# Substitutions in a minibinder against an Aureivirga ester cyclase

The target is an ester cyclase from Aureivirga.

Target sequence: MLSKKNKKIVDDFIECIVDSEKHHKLTELLYPDCVSHGTCLGVDDVNTVIEMRSYIEKIHNAFSDFKIEIKDVFGDNDRVCLRFEGEGIHDGNPLFGVPAFNEKVIYDSFNIFKIEDGKIREHWGTSNLYQRMTS

Starting binder: MFSKELKELIENMVEVRAKDPSKAPTREQFLEMAKDEMSEKDASIEFDAIKNRAKRLKEKKEAEQ

Structure prediction before any mutation:
């Protein structure tokens, strides 16, 4: 069963990603050494919360009108599974070596969070963002 | 996003610190090295993460003995 507490942590995480004025609050949600395996950016592991925040800032520097729609949330014990759809207009900085196209990008992201003592301990993720930026 | 140089520094700090913490940059030295890429508060948090990563690496290598 997905607890209300663990659901709130994941909801707050999404809010911190989407709202550029709140991304600094990630340090309240993740352990400093929280590892993200196969990040939403489709690159190698991200080894810390500060590194994760840096990747999120890069997304916001590349995309305008960035939005997330939660598609599935479920969990059991210390695990939460999250599927979301992200979208934005690639009109800013290059991302992953792909220059801006001035087109809307819509992508899917699949995530598992391990939560420990009210904070995100570890994360596994994958997305098709790079494919959607290059298709 | 961390520069390639900063990422390499951090990975080296984790490795060196796992073997001998006295041979790795101090918190104050790291803060100075990272100042152009992150705030002092963020750099201090990153240093805490480096310490934890080095501890885990040392424990992993000892378990492999």
């Amino acid at each position: 069963m997905l607890s209300k507490k663990n659901k709130k942590i994941v909801d707050d995480f999404i809010e911190c990603i989407v709202d550029s004025e709140k991304h600094h609050k990630l340090t309240e949600l993740l352990y400093p050494d929280c590892v993200s395996h196969g990040t939403c950016l489709g690159v190698d592991d991200v080894n810390t919360v500060i590194e994760m925040r840096s990747y999120i800032e890069k997304i916001h520097n590349a995309f305008s009108d960035f939005k997330i729609e939660i598609k599935d949330v479920f969990g059991d014990n210390d695990r939460v599974c999250l599927r979301f759809e992200g979208e934005g207009i690639h009109d800013g900085n290059p991302l992953f070596g792909v220059p801006a196209f001035n087109e809307k990008v819509i992508y899917d992201s699949f995530n598992i969070f391990k939560i420990e003592d009210g904070k995100i301990r570890e994360h596994w993720g994958t997305s098709n963002l790079y494919q959607r930026m290059t298709s | 996003m961390f520069s390639k140089e900063l990422k390499e520094l951090i990975e080296n700090m984790v490795e060196v610190r796992a073997k001998d913490p006295s041979k790795a940059p101090t918190r104050e030295q790291f803060l100075e090295m990272a100042k152009d890429e992150m705030s002092e508060k963020d750099a201090s948090i990153e240093f805490d993460a480096i310490k934890n990563r080095a501890k885990r690496l040392k424990e992993k290598k000892e378990a492999e003995q």

All structures, and all verdicts on whether a substitution helps, hurts or preserves binding, are computed rather than measured.

## D42E

Binder Asp42, in helix 3, rests against target Ile50 and forms a salt bridge with target Arg53. Relative to the starting design, which is the first parent, D42E leaves the predicted association about the same. Glu42 keeps both contacts, suggesting that a longer acid serves equally well. The parent stays.

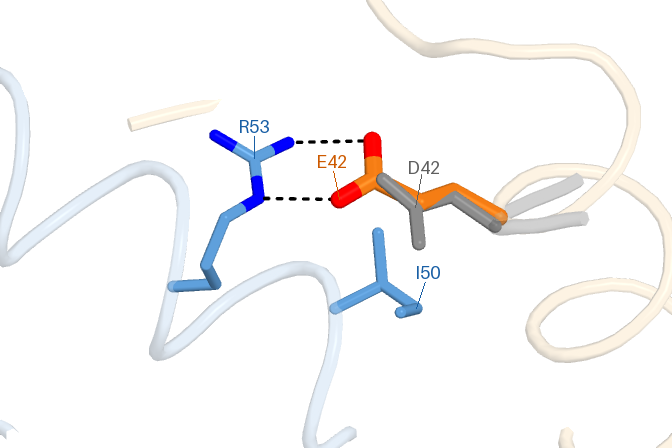
D42E, with the old side chain in gray, the new one in orange, and target Ile50 and Arg53 in blue. The close-ups each come from a single predicted structure, whose polar contacts are dashed; the text follows the consensus of the predictions, so the two can differ.

## D42Y

D42Y replaces the same salt-bridging aspartate with an aromatic residue. This is a predicted loss for binding, and Asp42 stays. Tyr42 lies against target Ile50 and Arg53, but that packing probably cannot make up for the missing charge pair.

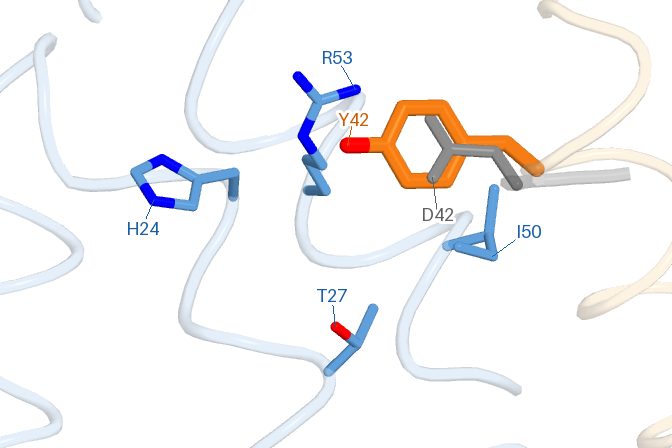
D42Y with target His24, Thr27, Ile50 and Arg53.

## F2Y/N52D/R53G

Binder Phe2, in the N-terminal loop, touches target Ile50, Glu51 and Ser54. In helix 3, binder Asn52 meets target Asp33, and binder Arg53 meets target Asn47. With F2Y/N52D/R53G, the complex is expected to form far less readily, and the variant is dropped.

No reliable binding mode emerges. Binder Asp52 may repel target Asp33, and glycine may loosen the helix, but the effects cannot be separated.

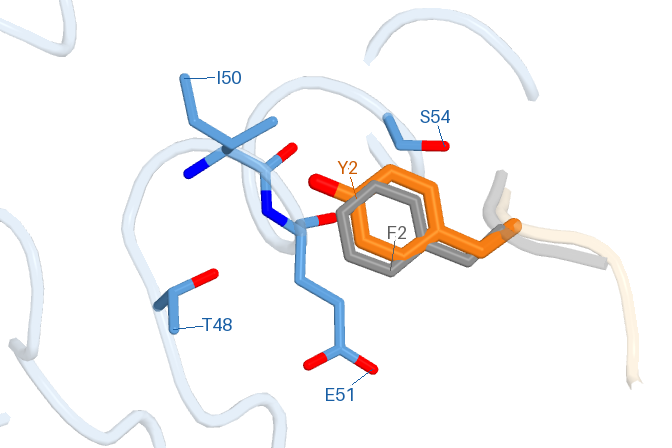
F2Y overlaid on the parent's pose, with target Thr48, Ile50, Glu51 and Ser54.

## K41E/S44N/N52L

Of these three helix 3 positions, only Asn52 steadily touches the target, at Asp33. Versus the parent, K41E/S44N/N52L is predicted to be the stronger binder, and it becomes the new parent.

Leu52 still meets target Asp33. Binder Glu11 gains a hydrogen bond to target Asn47, while binder Ile45 leaves target Pro32. Leucine may stabilize the helix, though no single substitution can be credited.

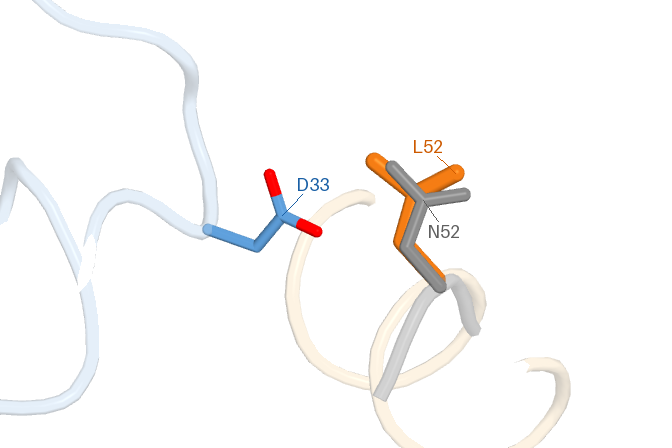
N52L beside target Asp33.

## L52A

L52A trims the binder leucine lying against target Asp33. Modelled engagement remains about steady, and the parent keeps Leu52. Alanine reaches the same residue, so leucine's extra bulk seems to add little.

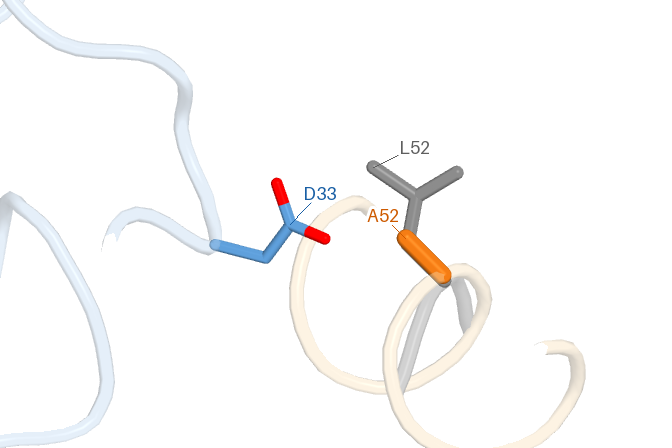
L52A beside target Asp33.

## E46I/R56S

In helix 3, binder Glu46 hydrogen-bonds to target Thr48, and binder Arg56 forms a salt bridge with target Asp33. Relative to the parent, E46I/R56S greatly weakens the predicted association and is discarded. The variant cannot be placed with confidence. Neither new side chain can reproduce the old polar interaction, so either loss could be responsible.

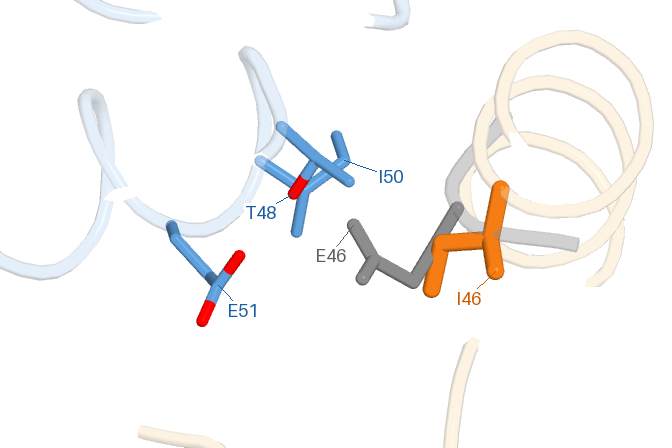
E46I with target Thr48, Ile50 and Glu51.

## M38Y

Binder Met38, in a loop, only grazes target Ile50. M38Y comes out as a large predicted loss for binding and is not kept.

Tyr38 settles against target Ile50, while binder Phe2 loses that contact and binder Met1 loses a backbone hydrogen bond to target Ser54. The ring may crowd the N-terminal loop out of position.

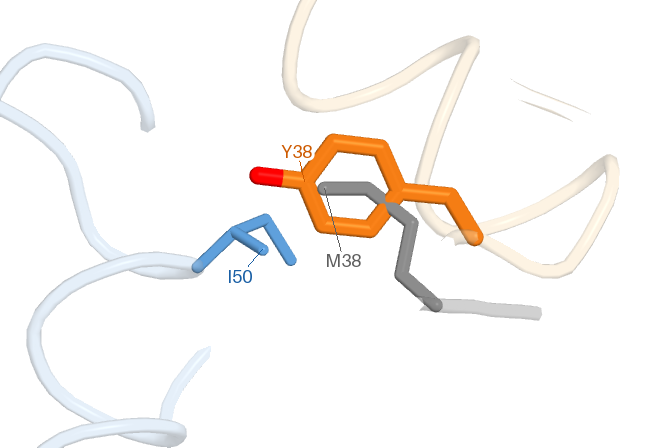
M38Y beside target Ile50.

## E11S

Binder Glu11, in helix 1, hydrogen-bonds to target Asn47. With E11S, the complex is expected to form about as readily, and the parent is unchanged. Ser11 has no lasting target contact, so the hydrogen bond appears dispensable.

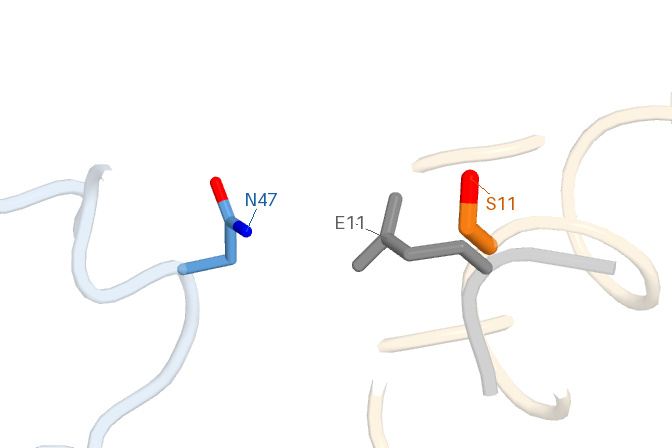
E11S with target Asn47.

## I45V/E46N/L52I

Along helix 3, binder Ile45 touches target Thr27 and Ile50, binder Glu46 bonds to target Thr48, and binder Leu52 meets target Asp33. Versus the parent, I45V/E46N/L52I is predicted to be a far weaker binder and is dropped.

Its placement is uncertain. The shorter Val45 and Asn46 may not reach their partners, and β-branched Ile52 may suit the helix less well.

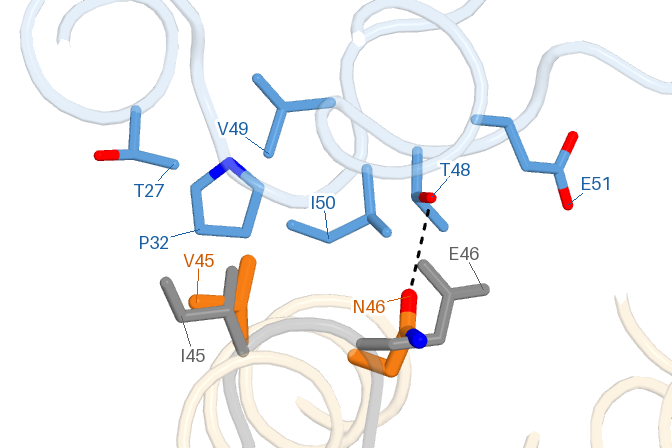
I45V and E46N with target Thr27, Pro32, Thr48 and Ile50.

## R53W

Binder Arg53, in helix 3, leans on target Asn47. With R53W, modelled engagement intensifies, and this variant becomes the parent.

Trp53 keeps the contact. Binder Arg56 gains a hydrogen bond to the backbone of target Asp33, while binder Glu11 loses its bond to target Asn47. The broad, rigid indole may seat this end of the helix better.

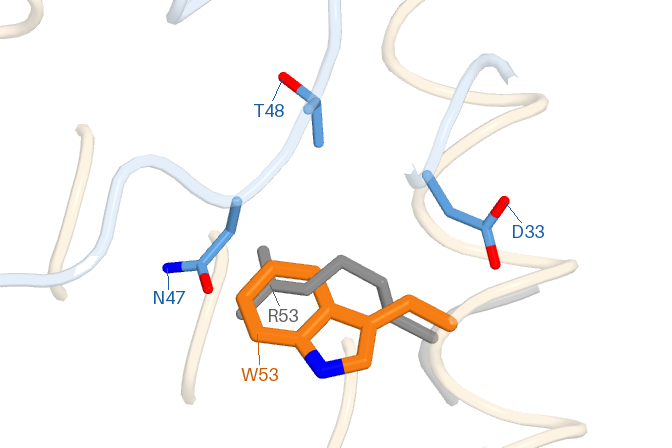
R53W with target Asp33, Asn47 and Thr48.

## F2Y/N12K

Binder Phe2 lies across target Ile50, Glu51 and Ser54, whereas binder Asn12, in helix 1, has no stable target contact. F2Y/N12K is a predicted gain for binding and is carried forward as the parent.

Tyr2 keeps the same partners, and Lys12 acquires none. Binder Lys7, Met38 and Ile45 gain packing against target Glu51, Ile50 and Thr27, respectively. Binder Met1 loses its hydrogen bonds to target Ser54 and its contact with target Tyr55. Tyrosine may adjust the fit, or lysine may complement the acidic target from a distance. Neither is tested alone.

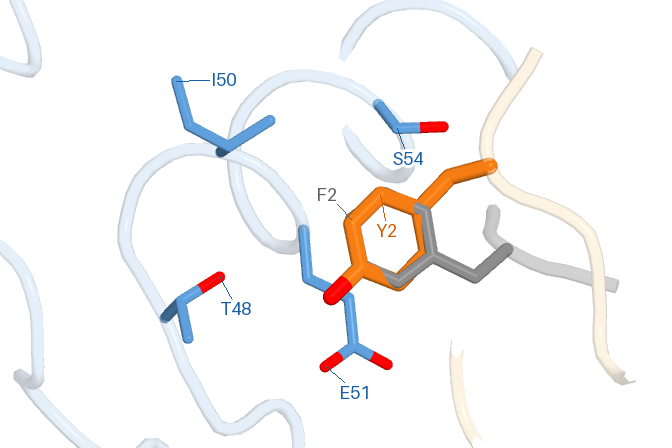
F2Y with target Thr48, Ile50, Glu51 and Ser54.

## E46N/L52Y

Binder Glu46 bonds to target Thr48 and touches target Ile50, while binder Leu52 rests on target Pro32 and Asp33. With E46N/L52Y, the complex is expected to form far less readily, so the parent stays. There is no dependable pose to inspect. Asn46 may be too short for the hydrogen bond, or Tyr52 too bulky for its site.

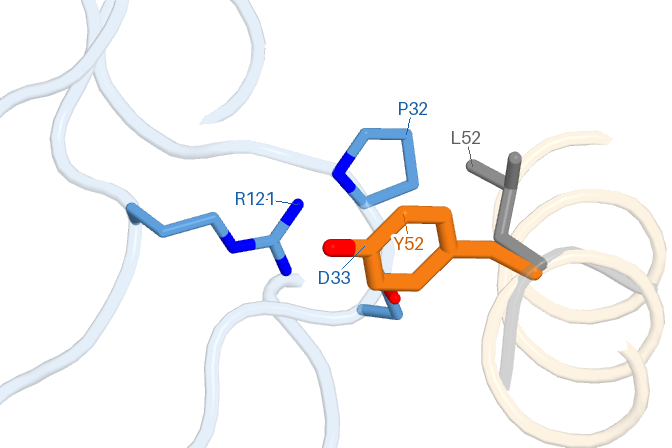
L52Y overlaid on the parent's pose, with target Pro32, Asp33 and Arg121.

## Y2H/R56Y

Binder Tyr2 covers target Ile50, Glu51 and Ser54, and binder Arg56 holds both the side chain and backbone of target Asp33. Versus the parent, Y2H/R56Y is predicted to bind far more weakly and is discarded. Its position on the target is unresolved. Losing the salt bridge is a plausible cause, though the smaller, more polar His2 may contribute.

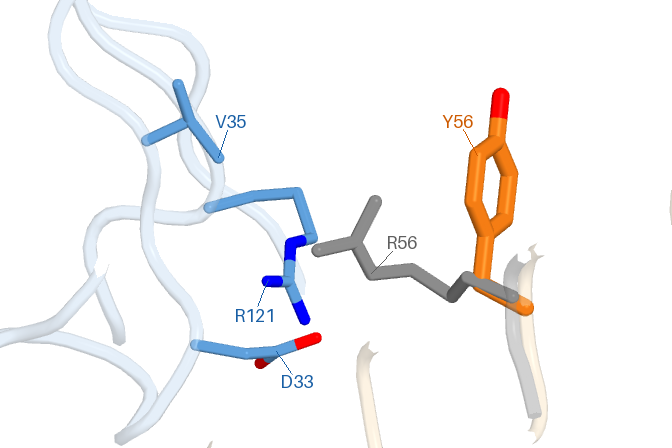
R56Y overlaid on the parent's pose, with target Asp33, Val35 and Arg121.

## E11K/E46F/A49M

Binder Glu11 now just brushes target Asn47, and binder Glu46 bonds to target Thr48. Binder Ala49, in helix 3, nestles against target Pro32, Asp33 and Thr48. With E11K/E46F/A49M, modelled engagement fades sharply, and the variant is dropped.

No convincing complex emerges. Phe46 cannot supply the hydrogen bond, and Met49 may overfill the space that alanine occupies.

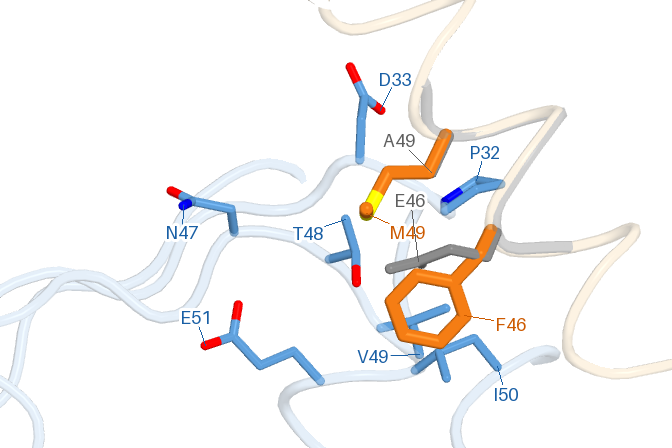
A49M and E46F overlaid on the parent's pose, with target Pro32, Asp33, Thr48 and Ile50.

## I45M

Binder Ile45 sits against target Thr27 and Ile50. Relative to the parent, I45M greatly weakens the predicted association and is not kept. This substitution alone leaves the binder without a reliable pose. Both residues are hydrophobic, so isoleucine's compact, branched shape probably matters.

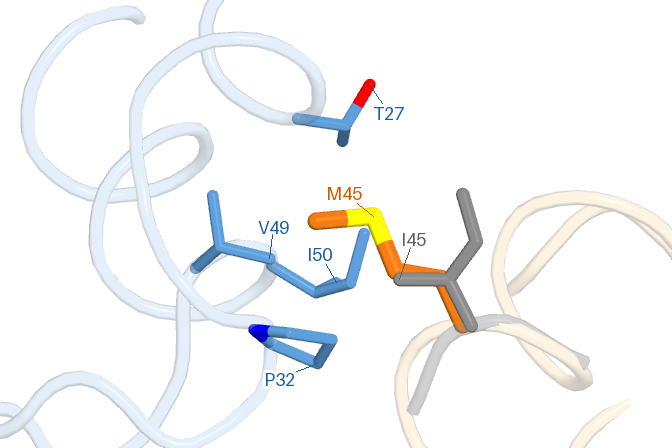
I45M overlaid on the parent's pose, with target Thr27, Pro32, Val49 and Ile50.

## M1N/K7Q/R56I

Binder Met1 skims target Ser54 and Glu57. Binder Lys7, in helix 1, pairs with target Glu51 and bonds to the backbone of target Asp45, while binder Arg56 pairs with target Asp33. M1N/K7Q/R56I is a large predicted loss for binding, and the parent stays. The new contacts cannot be assigned, but removing two salt bridges is a likely explanation.

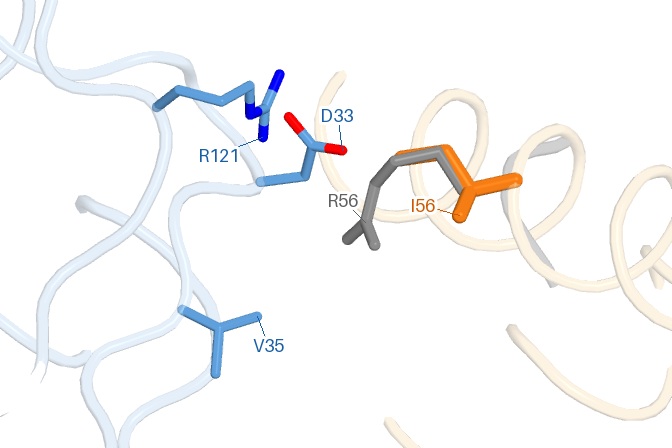
R56I overlaid on the parent's pose, with target Asp33, Val35 and Arg121.

## The resulting design and what the target favors

The best design carries F2Y/N12K/K41E/S44N/N52L/R53W and is predicted to bind far better than the start.

Final binder: MYSKELKELIEKMVEVRAKDPSKAPTREQFLEMAKDEMSEEDANIEFDAIKLWAKRLKEKKEAEQ

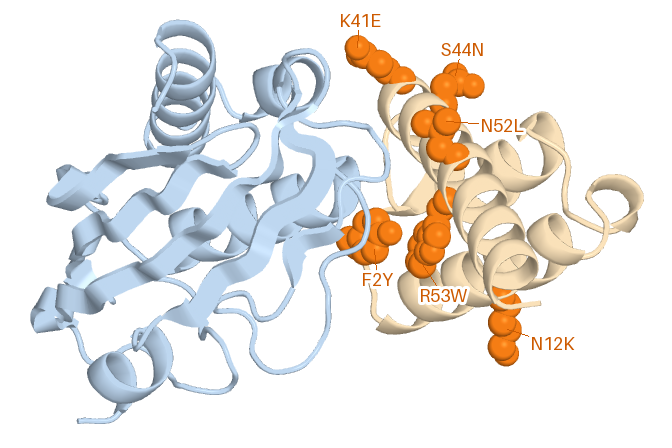
The final complex, with the target in pale blue, the binder in pale orange, and side chains that differ from the start as orange spheres.

The predictions favor a binder that lays helix 3 across target Pro32, Asp33, Thr48 and Ile50. Single substitutions give the clearest guidance: branched isoleucine at binder position 45, either acid at 42 facing target Arg53, and tryptophan at 53 against target Asn47 and Thr48. Binder position 52 accepts leucine or alanine, and position 11 seems not to need its hydrogen bond.

Combined substitutions suggest, less firmly, keeping the binder's Tyr2 over target Ile50, its small Ala49, and its Glu46 bonded to target Thr48. They also favor binder Lys7 and Arg56 as positive partners for target Glu51 and Asp33.

In the binder, the predictions argue against tyrosine at 38 or 42 and methionine at 45. They also counsel caution in replacing Glu46 or Arg56, since every variant that does so, always alongside other substitutions, fares far worse.